# Side-chain swaps in a minibinder against Rhodopirellula thioredoxin

The target was thioredoxin from Rhodopirellula.

Target sequence: MEEDKPLMVVVGAPWCPACETLKKTTIANMQNSGELDGVSVALVDRDAEPELAKTLMENEKMIPQIILYSKTEDGRWSRRKLTGYQPVQPVRSLIKRVTATLGRG

Starting binder sequence: SNSNVVEIGGKEASEVFKKVKKRVEERAKEKPESELEQEAEQAMQELEQEGEEAVAKLSPEQKKALVLLVAIIVAEERRA

In silico complex, binder last:
Amino acid sequence: MEEDKPLMVVVGAPWCPACETLKKTTIANMQNSGELDGVSVALVDRDAEPELAKTLMENEKMIPQIILYSKTEDGRWSRRKLTGYQPVQPVRSLIKRVTATLGRG
Amino acid sequence: SNSNVVEIGGKEASEVFKKVKKRVEERAKEKPESELEQEAEQAMQELEQEGEEAVAKLSPEQKKALVLLVAIIVAEERRA
């Protein structure tokens, strides 16, 4: 069974204190604990990538946004999102929700 | 341990994203969503073979993330 890694996209900006905290604490802690080994993570700078960020953010303007993409069994991408700063536990739960379904399939 | 986390936020990444996306949109109109990642990977390789300077400046991890982002965005735009 071929399984693609989920892609977590974090949309933020360098002037955004909550975004920098998210990167330096939540994301960094999860990297160090190995929880991101099975996840591809892209940190997208909204100001440097305005067109890409606009598409990813849709109608929500608040940053940071944490958007988890995963392929379903039919090859389509599902999308789940958390808005604003998040500590480890909500992000961990988001990832587990996606990876747990793969383990029962 | 930092190989899975990459930053996408430079002129090169923006330029490459746009170029790869355009090729996928033009070539894969009839292809299922499941094949878009492979098409984006092929488009990235073509830009590299053509000597695109922006591609040469990206890390392998950045290129992989951009390939995935192109596939996802094209798929989302088809459904919108």
């Amino acid at each position: 069974m071929e399984e693609d890694k989920p892609l977590m996209v974090v949309v933020g900006a360098p002037w955004c204190p909550a975004c920098e905290t998210l990167k330096k604490t939540t994301i960094a802690n999860m990297q160090n604990s190995g929880e991101l080994d099975g996840v591809s993570v892209a940190l997208v700078d909204r100001d440097a990538e305005p067109e890409l960020a606009k598409t990813l953010m849709e109608n929500e303007k608040m940053i940071p946004q944490i958007i988890l993409y995963s392929k379903t069994e039919d090859g389509r991408w599902s999308r789940r999102k958390l808005t604003g700063y998040q500590p480890v536990q909500p992000v961990r739960s988001l990832i587990k929700r996606v990876t747990a379904t793969l383990g029962r399939g | 341990s930092n190989s899975n986390v990459v930053e996408i936020g430079g002129k090169e990444a923006s330029e490459v994203f746009k170029k790869v996306k355009k090729r996928v949109e033009e070539r894969a109109k009839e292809k299922p969503e499941s094949e878009l990642e492979q098409e984006a990977e092929q488009a990235m390789q073509e830009l590299e073979q053509e000597g695109e300077e922006a591609v040469a400046k990206l890390s392998p991890e950045q290129k992989k993330a951009l390939v995935l982002l192109v596939a996802i965005i094209v798929a989302e735009e088809r459904r919108a």

All structures and binding effects described here were computed, not measured.

## Design 1

Swapping binder Asn4 to Leu and Glu37 to Leu sent computed binding down, so the starting design remained the current lead. Asn4 had hydrogen-bonded to the backbone of target Leu36, Asp37 and Val41, and Glu37 had formed a salt bridge with target Lys71. The leucines kept none of these bonds and only grazed the target, which probably contributed to the decline.

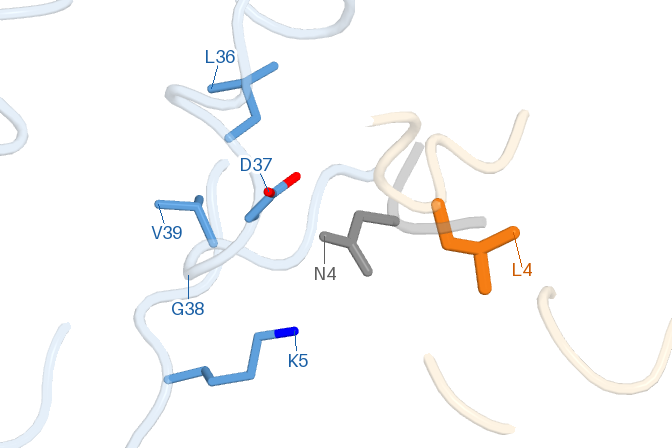
Binder Asn4 to Leu near target Leu36, Asp37 and Val39, with the old side chain gray, the new one orange and target residues blue. The close-ups each come from a single predicted structure, whose polar contacts are dashed; only those that persist from model to model count as bonds in the text.

## Design 2

With binder Ile8 to Glu, Ser34 to Lys and Ala65 to Glu, computed binding went down sharply. Ile8, on the binder's strand, had rested against target Val44 and made backbone hydrogen bonds to target Leu43 and Asp45. Glu8 held no stable contact, while contacts at the other two positions changed little. A charge in this largely nonpolar site probably disrupted the pairing of binder and target strands, although that swap was not isolated.

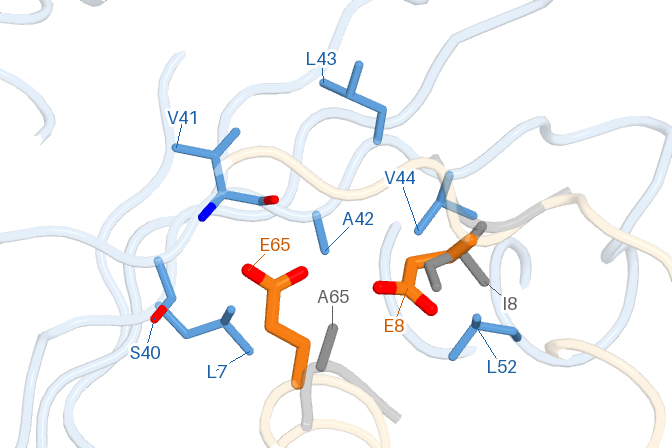
Binder Ile8 to Glu and Ala65 to Glu, with target Leu7, Ser40 through Val44 and Leu52.

## Design 3

Binder Ala13 to Val and Glu76 to Phe raised computed binding, and this design became the current lead. Glu76, on the fourth helix, had hydrogen-bonded to target Tyr69 but sat near the like-charged target Glu58. Phe76 lay against target Tyr69, Trp77 and Arg79, plausibly replacing repulsion with aromatic packing. Val13, like the alanine before it, only brushed target Glu49, but its share of the gain could not be separated.

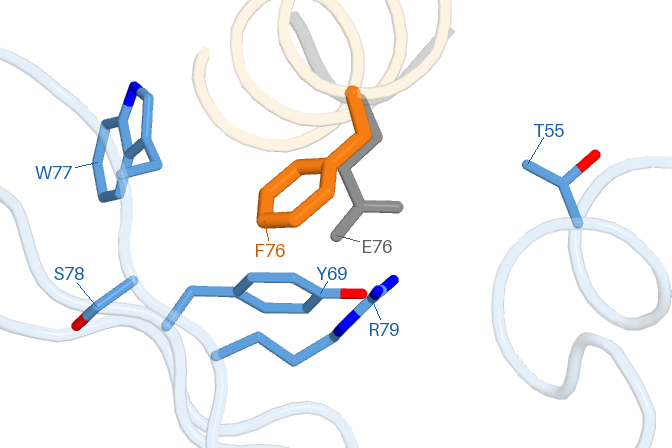
Binder Glu76 to Phe beside target Tyr69, Trp77 and Arg79.

## Design 4

The single swap of binder Phe17 to Tyr left computed binding about level and was not kept. Both rings reached from the first helix to target Leu52, and the added hydroxyl found no partner on the target.

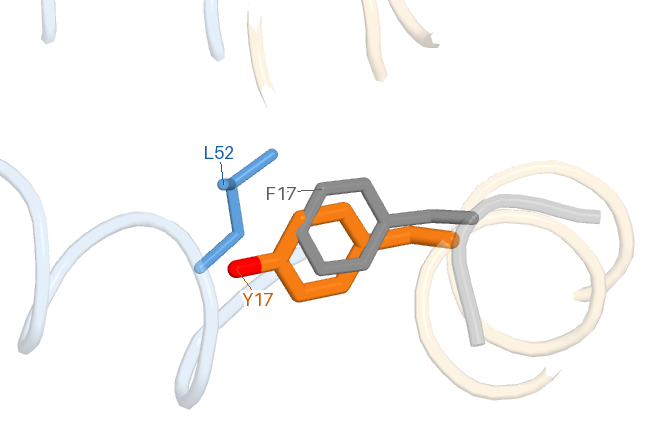
Binder Phe17 to Tyr next to target Leu52.

## Design 5

When binder Val5 to Ile, Ile8 to Leu and Phe17 to Tyr were combined, computed binding went up, and all three entered the current lead. The larger Ile5 retained target Val41 and Leu43 and also reached target Gln31. Leu8 preserved the strand pairing and contact with target Val44, though not with target Ala42. Since Tyr17 alone had been neutral, the gain probably involved a better fit of one or both strand side chains.

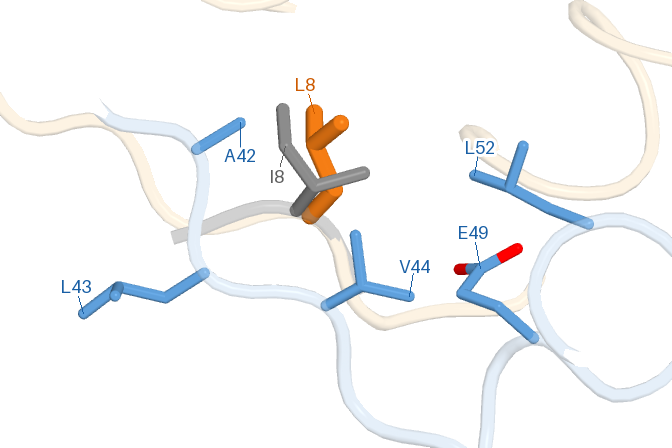
Binder Ile8 to Leu near target Ala42, Leu43 and Val44.

## Design 6

Binder Ser1 to Gln, Leu8 to His and Phe76 to Leu together lowered computed binding. His8 kept the strand pairing and added a hydrogen bond to target Glu49, but binder Gly10, Val13 and Ser14 lost contacts with that residue. Leu76 met target Thr55 and Tyr69 while giving up target Trp77, Ser78 and Arg79, and position 1 lost its bond to target Gln31. Removing the aromatic ring was one plausible cause among several.

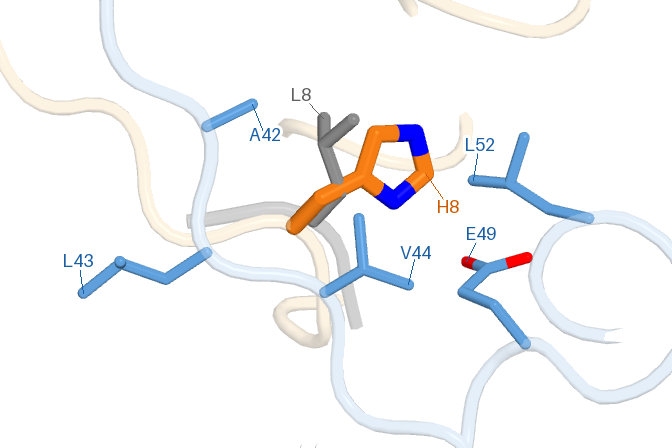
Binder Leu8 to His among target Val44, Glu49 and Leu52.

## Design 7

After binder Gly9 to Arg, computed binding was essentially unchanged, and the current lead stood. This loop residue gained a salt bridge with target Asp45, while neighboring binder Leu8 lost its backbone hydrogen bond to the same aspartate. The two effects may have cancelled.

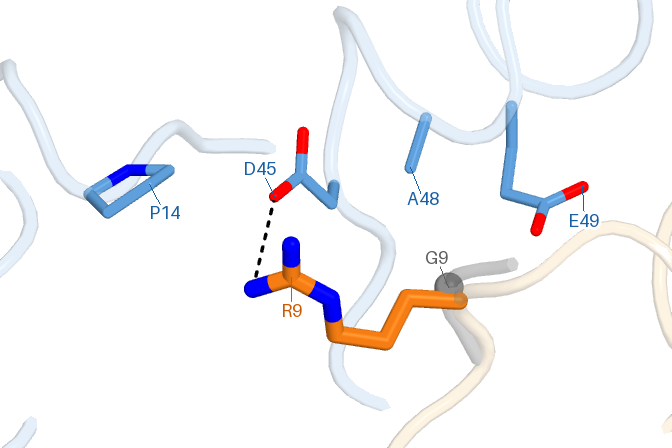
Binder Gly9 to Arg near target Asp45, Ala48 and Glu49.

## Design 8

Binder Lys18 to Arg made no appreciable difference to computed binding and was not carried forward. Both side chains lay against target Glu51, and arginine added a salt bridge with it. Surface ion pairs compete with water, which may explain the lack of benefit.

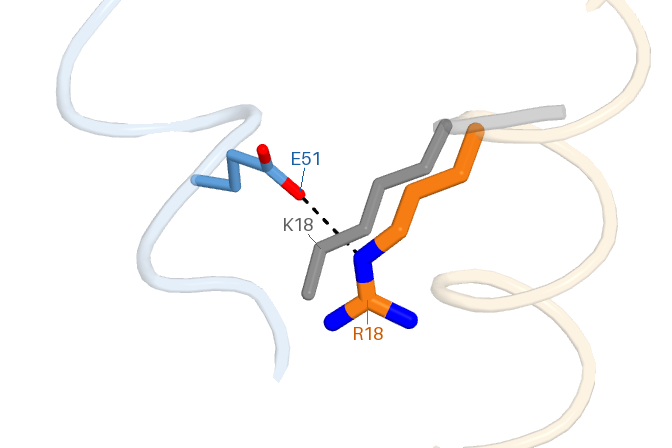
Binder Lys18 to Arg beside target Glu51.

## Design 9

The binder swaps Ser1 to Met, Leu8 to Ile and Ile72 to Ala brought computed binding down. Position 1 lost its hydrogen bond to target Gln31, and position 8 its backbone bond to target Asp45. Ala72 still touched target Tyr69 and Trp77, but that tryptophan now met binder Ala71 and Ala75 and lost binder Leu68. Thinner packing and shorter strand pairing could both have contributed.

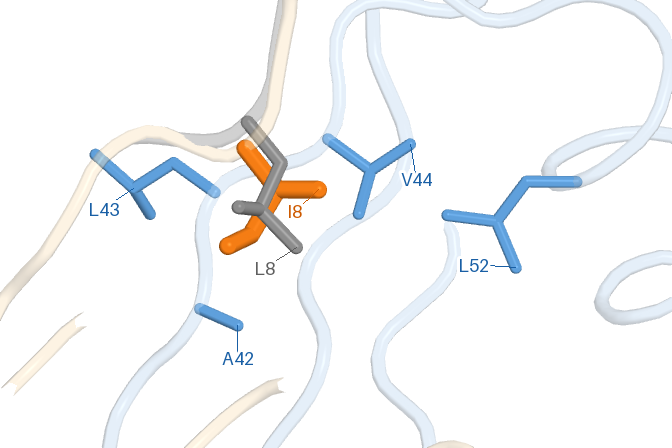
Binder Leu8 to Ile near target Ala42, Leu43 and Val44.

## Design 10

With binder Asn4 to Met and Glu37 to Ile, computed binding held roughly steady, and neither swap was kept. Met4 preserved the backbone bond to target Val41 and touched target Met1. Ile37 exchanged the salt bridge with target Lys71 for packing against target Glu3. That bridge therefore seemed replaceable, and its loss alone was unlikely to explain Design 1.

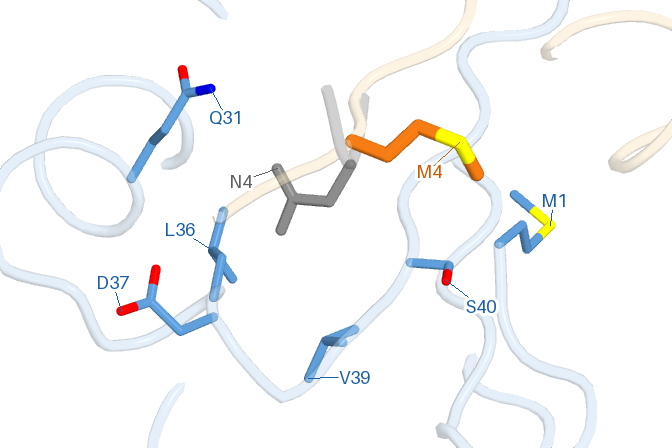
Binder Asn4 to Met with target Met1, Gln31, Leu36 and Asp37.

## Design 11

Changing binder Val13 to Ala and Lys64 to Ala pushed computed binding down. Ala13 only skimmed target Glu49, against which valine had rested, and backbone bonds from binder Leu8 to target Asp45 and binder Gly10 to target Glu49 disappeared. Lys64 had made only a glancing contact with target Met1. Valine's bulk may have helped position the adjacent loop and strand, though neither swap was tested alone.

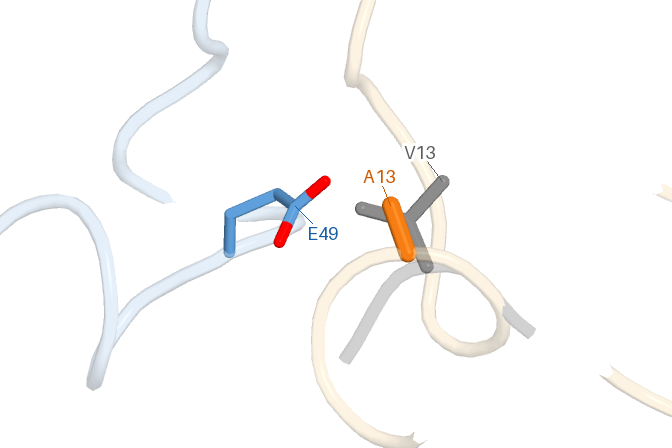
Binder Val13 to Ala next to target Glu49.

## Design 12

Binder Leu69 to Asp, on its own, drove computed binding far down. Leu69 had extended from the fourth helix to target Leu7, whereas Asp69 lay against target Leu52. The likely cost was stripping water from a carboxylate among nonpolar side chains that could not compensate its charge.

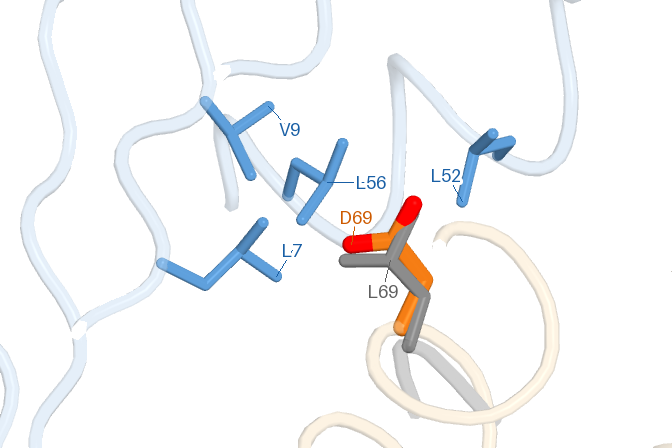
Binder Leu69 to Asp among target Leu7, Val9, Leu52 and Leu56.

## Design 13

Swapping binder Leu68 to Arg left computed binding about where it was, so leucine stayed. Arg68 lost target Trp77 but kept target Leu7 and hydrogen-bonded to the backbone of target Glu3 and Lys5. The charge was probably tolerated because arginine's long stem could cover nonpolar surface while its tip reached polar partners.

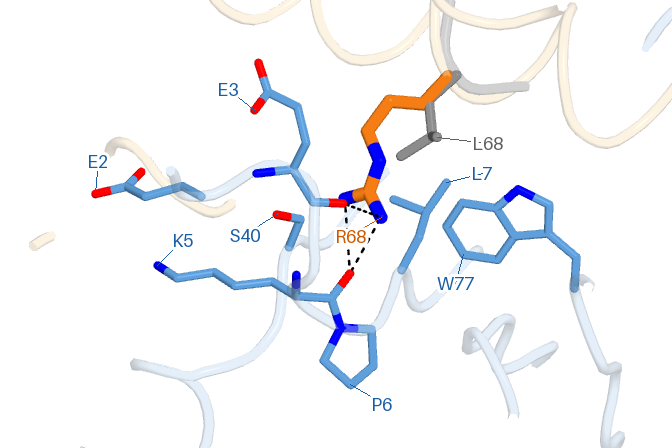
Binder Leu68 to Arg with target Glu3, Lys5, Leu7 and Trp77.

## Design 14

Following binder Ser14 to Phe, Glu37 to Asn and Arg79 to Asn, computed binding went down steeply. Phe14 leaned on target Glu51 and Leu52 but gave up serine's hydrogen bonds to target Ala48 and Glu49. Position 37 lost its salt bridge to target Lys71, and position 79 its bond to the backbone of target Trp77. Binder Glu33 also lost a salt bridge to target Arg76. These accumulated polar losses probably outweighed the new packing.

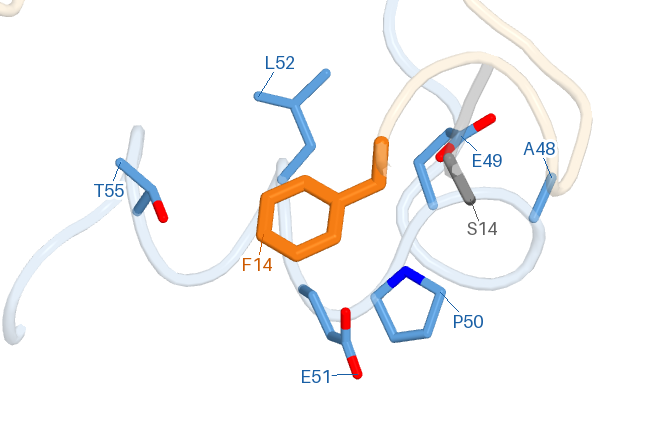
Binder Ser14 to Phe near target Ala48, Glu49, Glu51 and Leu52.

## Design 15

Binder Glu12 to Pro sent computed binding up and joined the current lead. Neither residue made a lasting contact with the target, so the effect appeared indirect. Binder Leu69 and Ile73 gained packing against target Leu52, and binder Ile72 against target Leu7, while binder Gly10, Val13 and Ser14 lost contacts with target Glu49. Proline may have stiffened the start of the first helix and settled the binder onto the nonpolar surface.

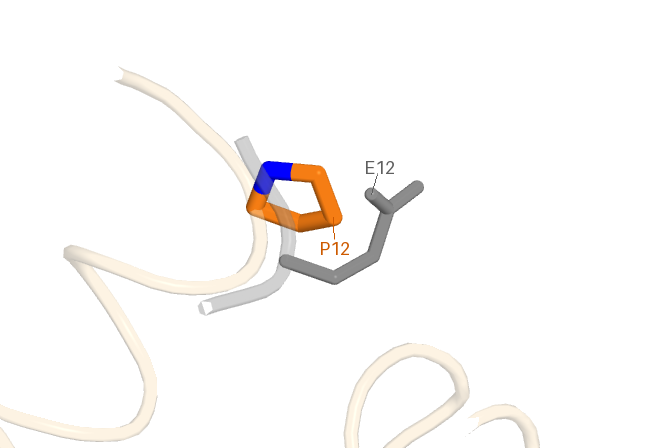
Binder Glu12 to Pro, with the old binder laid onto the new pose and no target residue near enough to draw.

## Design 16

Binder Gly9 to Thr, Leu68 to Pro and Phe76 to Arg produced a large drop in computed binding. Binder Arg76 formed a salt bridge with target Glu58, but lost target Tyr69 and Trp77 and sat beside the positive target Arg79. Pro68 lost target Leu7 and, lacking a backbone NH, may have distorted the fourth helix. Thr9 made only faint contacts, and binder Leu8 lost its bond to target Asp45. Any of the swaps could have contributed.

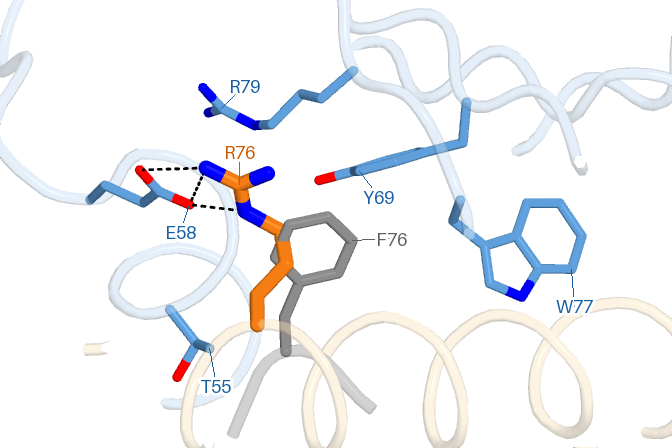
Binder Phe76 to Arg among target Glu58, Tyr69, Trp77 and Arg79.

## Design 17

With binder Asn4 to Ser and Ile72 to Met, computed binding went down by a wide margin. The shorter Ser4 kept the backbone bond to target Val41 but lost hydrogen bonds to target Gln31, Leu36 and Val39. Met72 retained target Tyr69 and Trp77, yet both it and binder Leu68 lost target Leu7. Weaker polar anchoring and looser helix packing were both plausible causes.

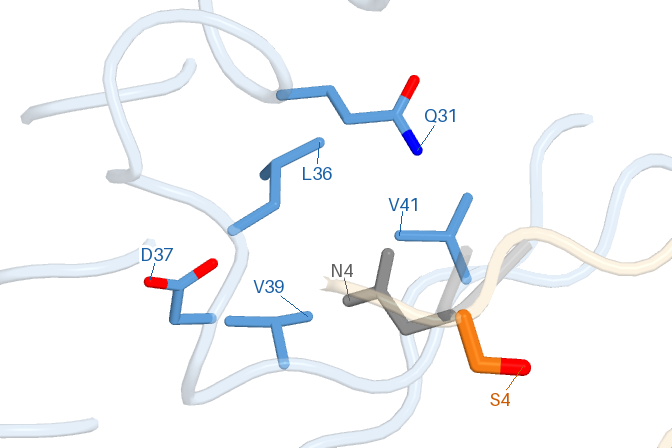
Binder Asn4 to Ser near target Gln31, Leu36, Val39 and Val41.

## What the predictions favored

Design 15 was best overall, with computed binding far above that of the start. It carried binder Val5 to Ile, Ile8 to Leu, Glu12 to Pro, Ala13 to Val, Phe17 to Tyr and Glu76 to Phe, and its interface was predicted with confidence.

Final binder sequence: SNSNIVELGGKPVSEVYKKVKKRVEERAKEKPESELEQEAEQAMQELEQEGEEAVAKLSPEQKKALVLLVAIIVAFERRA

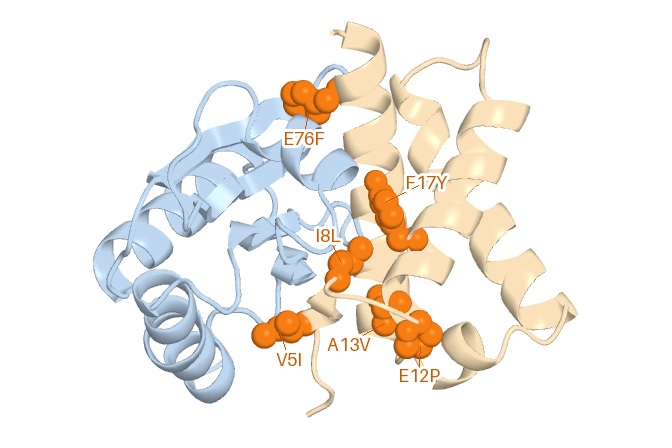
The final complex, with the target pale blue, the binder pale orange and side chains that differ from the start as orange spheres.

The predictions favored a binder strand, positions 4 to 8, paired through its backbone with target Val41, Leu43 and Asp45 and carrying aliphatic side chains at 5 and 8. Hydrogen bonds from binder Asn4 and Ser14 flanked this strand, although Met4 was tolerated. In the binder's first helix, the preferred arrangement had proline at 12, probably valine at 13, and either Phe or Tyr at 17 against target Leu52.

The binder's fourth helix supplied the other main surface. There the predictions favored Leu69, Ile72 and Ile73 over target Leu7, Leu52 and Leu56, a long side chain at 68, and an aromatic ring at 76 against target Tyr69, Trp77 and Arg79.

The clearest thing to avoid was an acid at binder position 69. Combined swaps also argued against polar residues at 8, a bulky ring at 14, proline at 68, and replacing Ile72 or Phe76. Extra salt bridges at the rim brought no predicted gain, so the calculations favored preserving strand pairing and nonpolar packing over adding charges.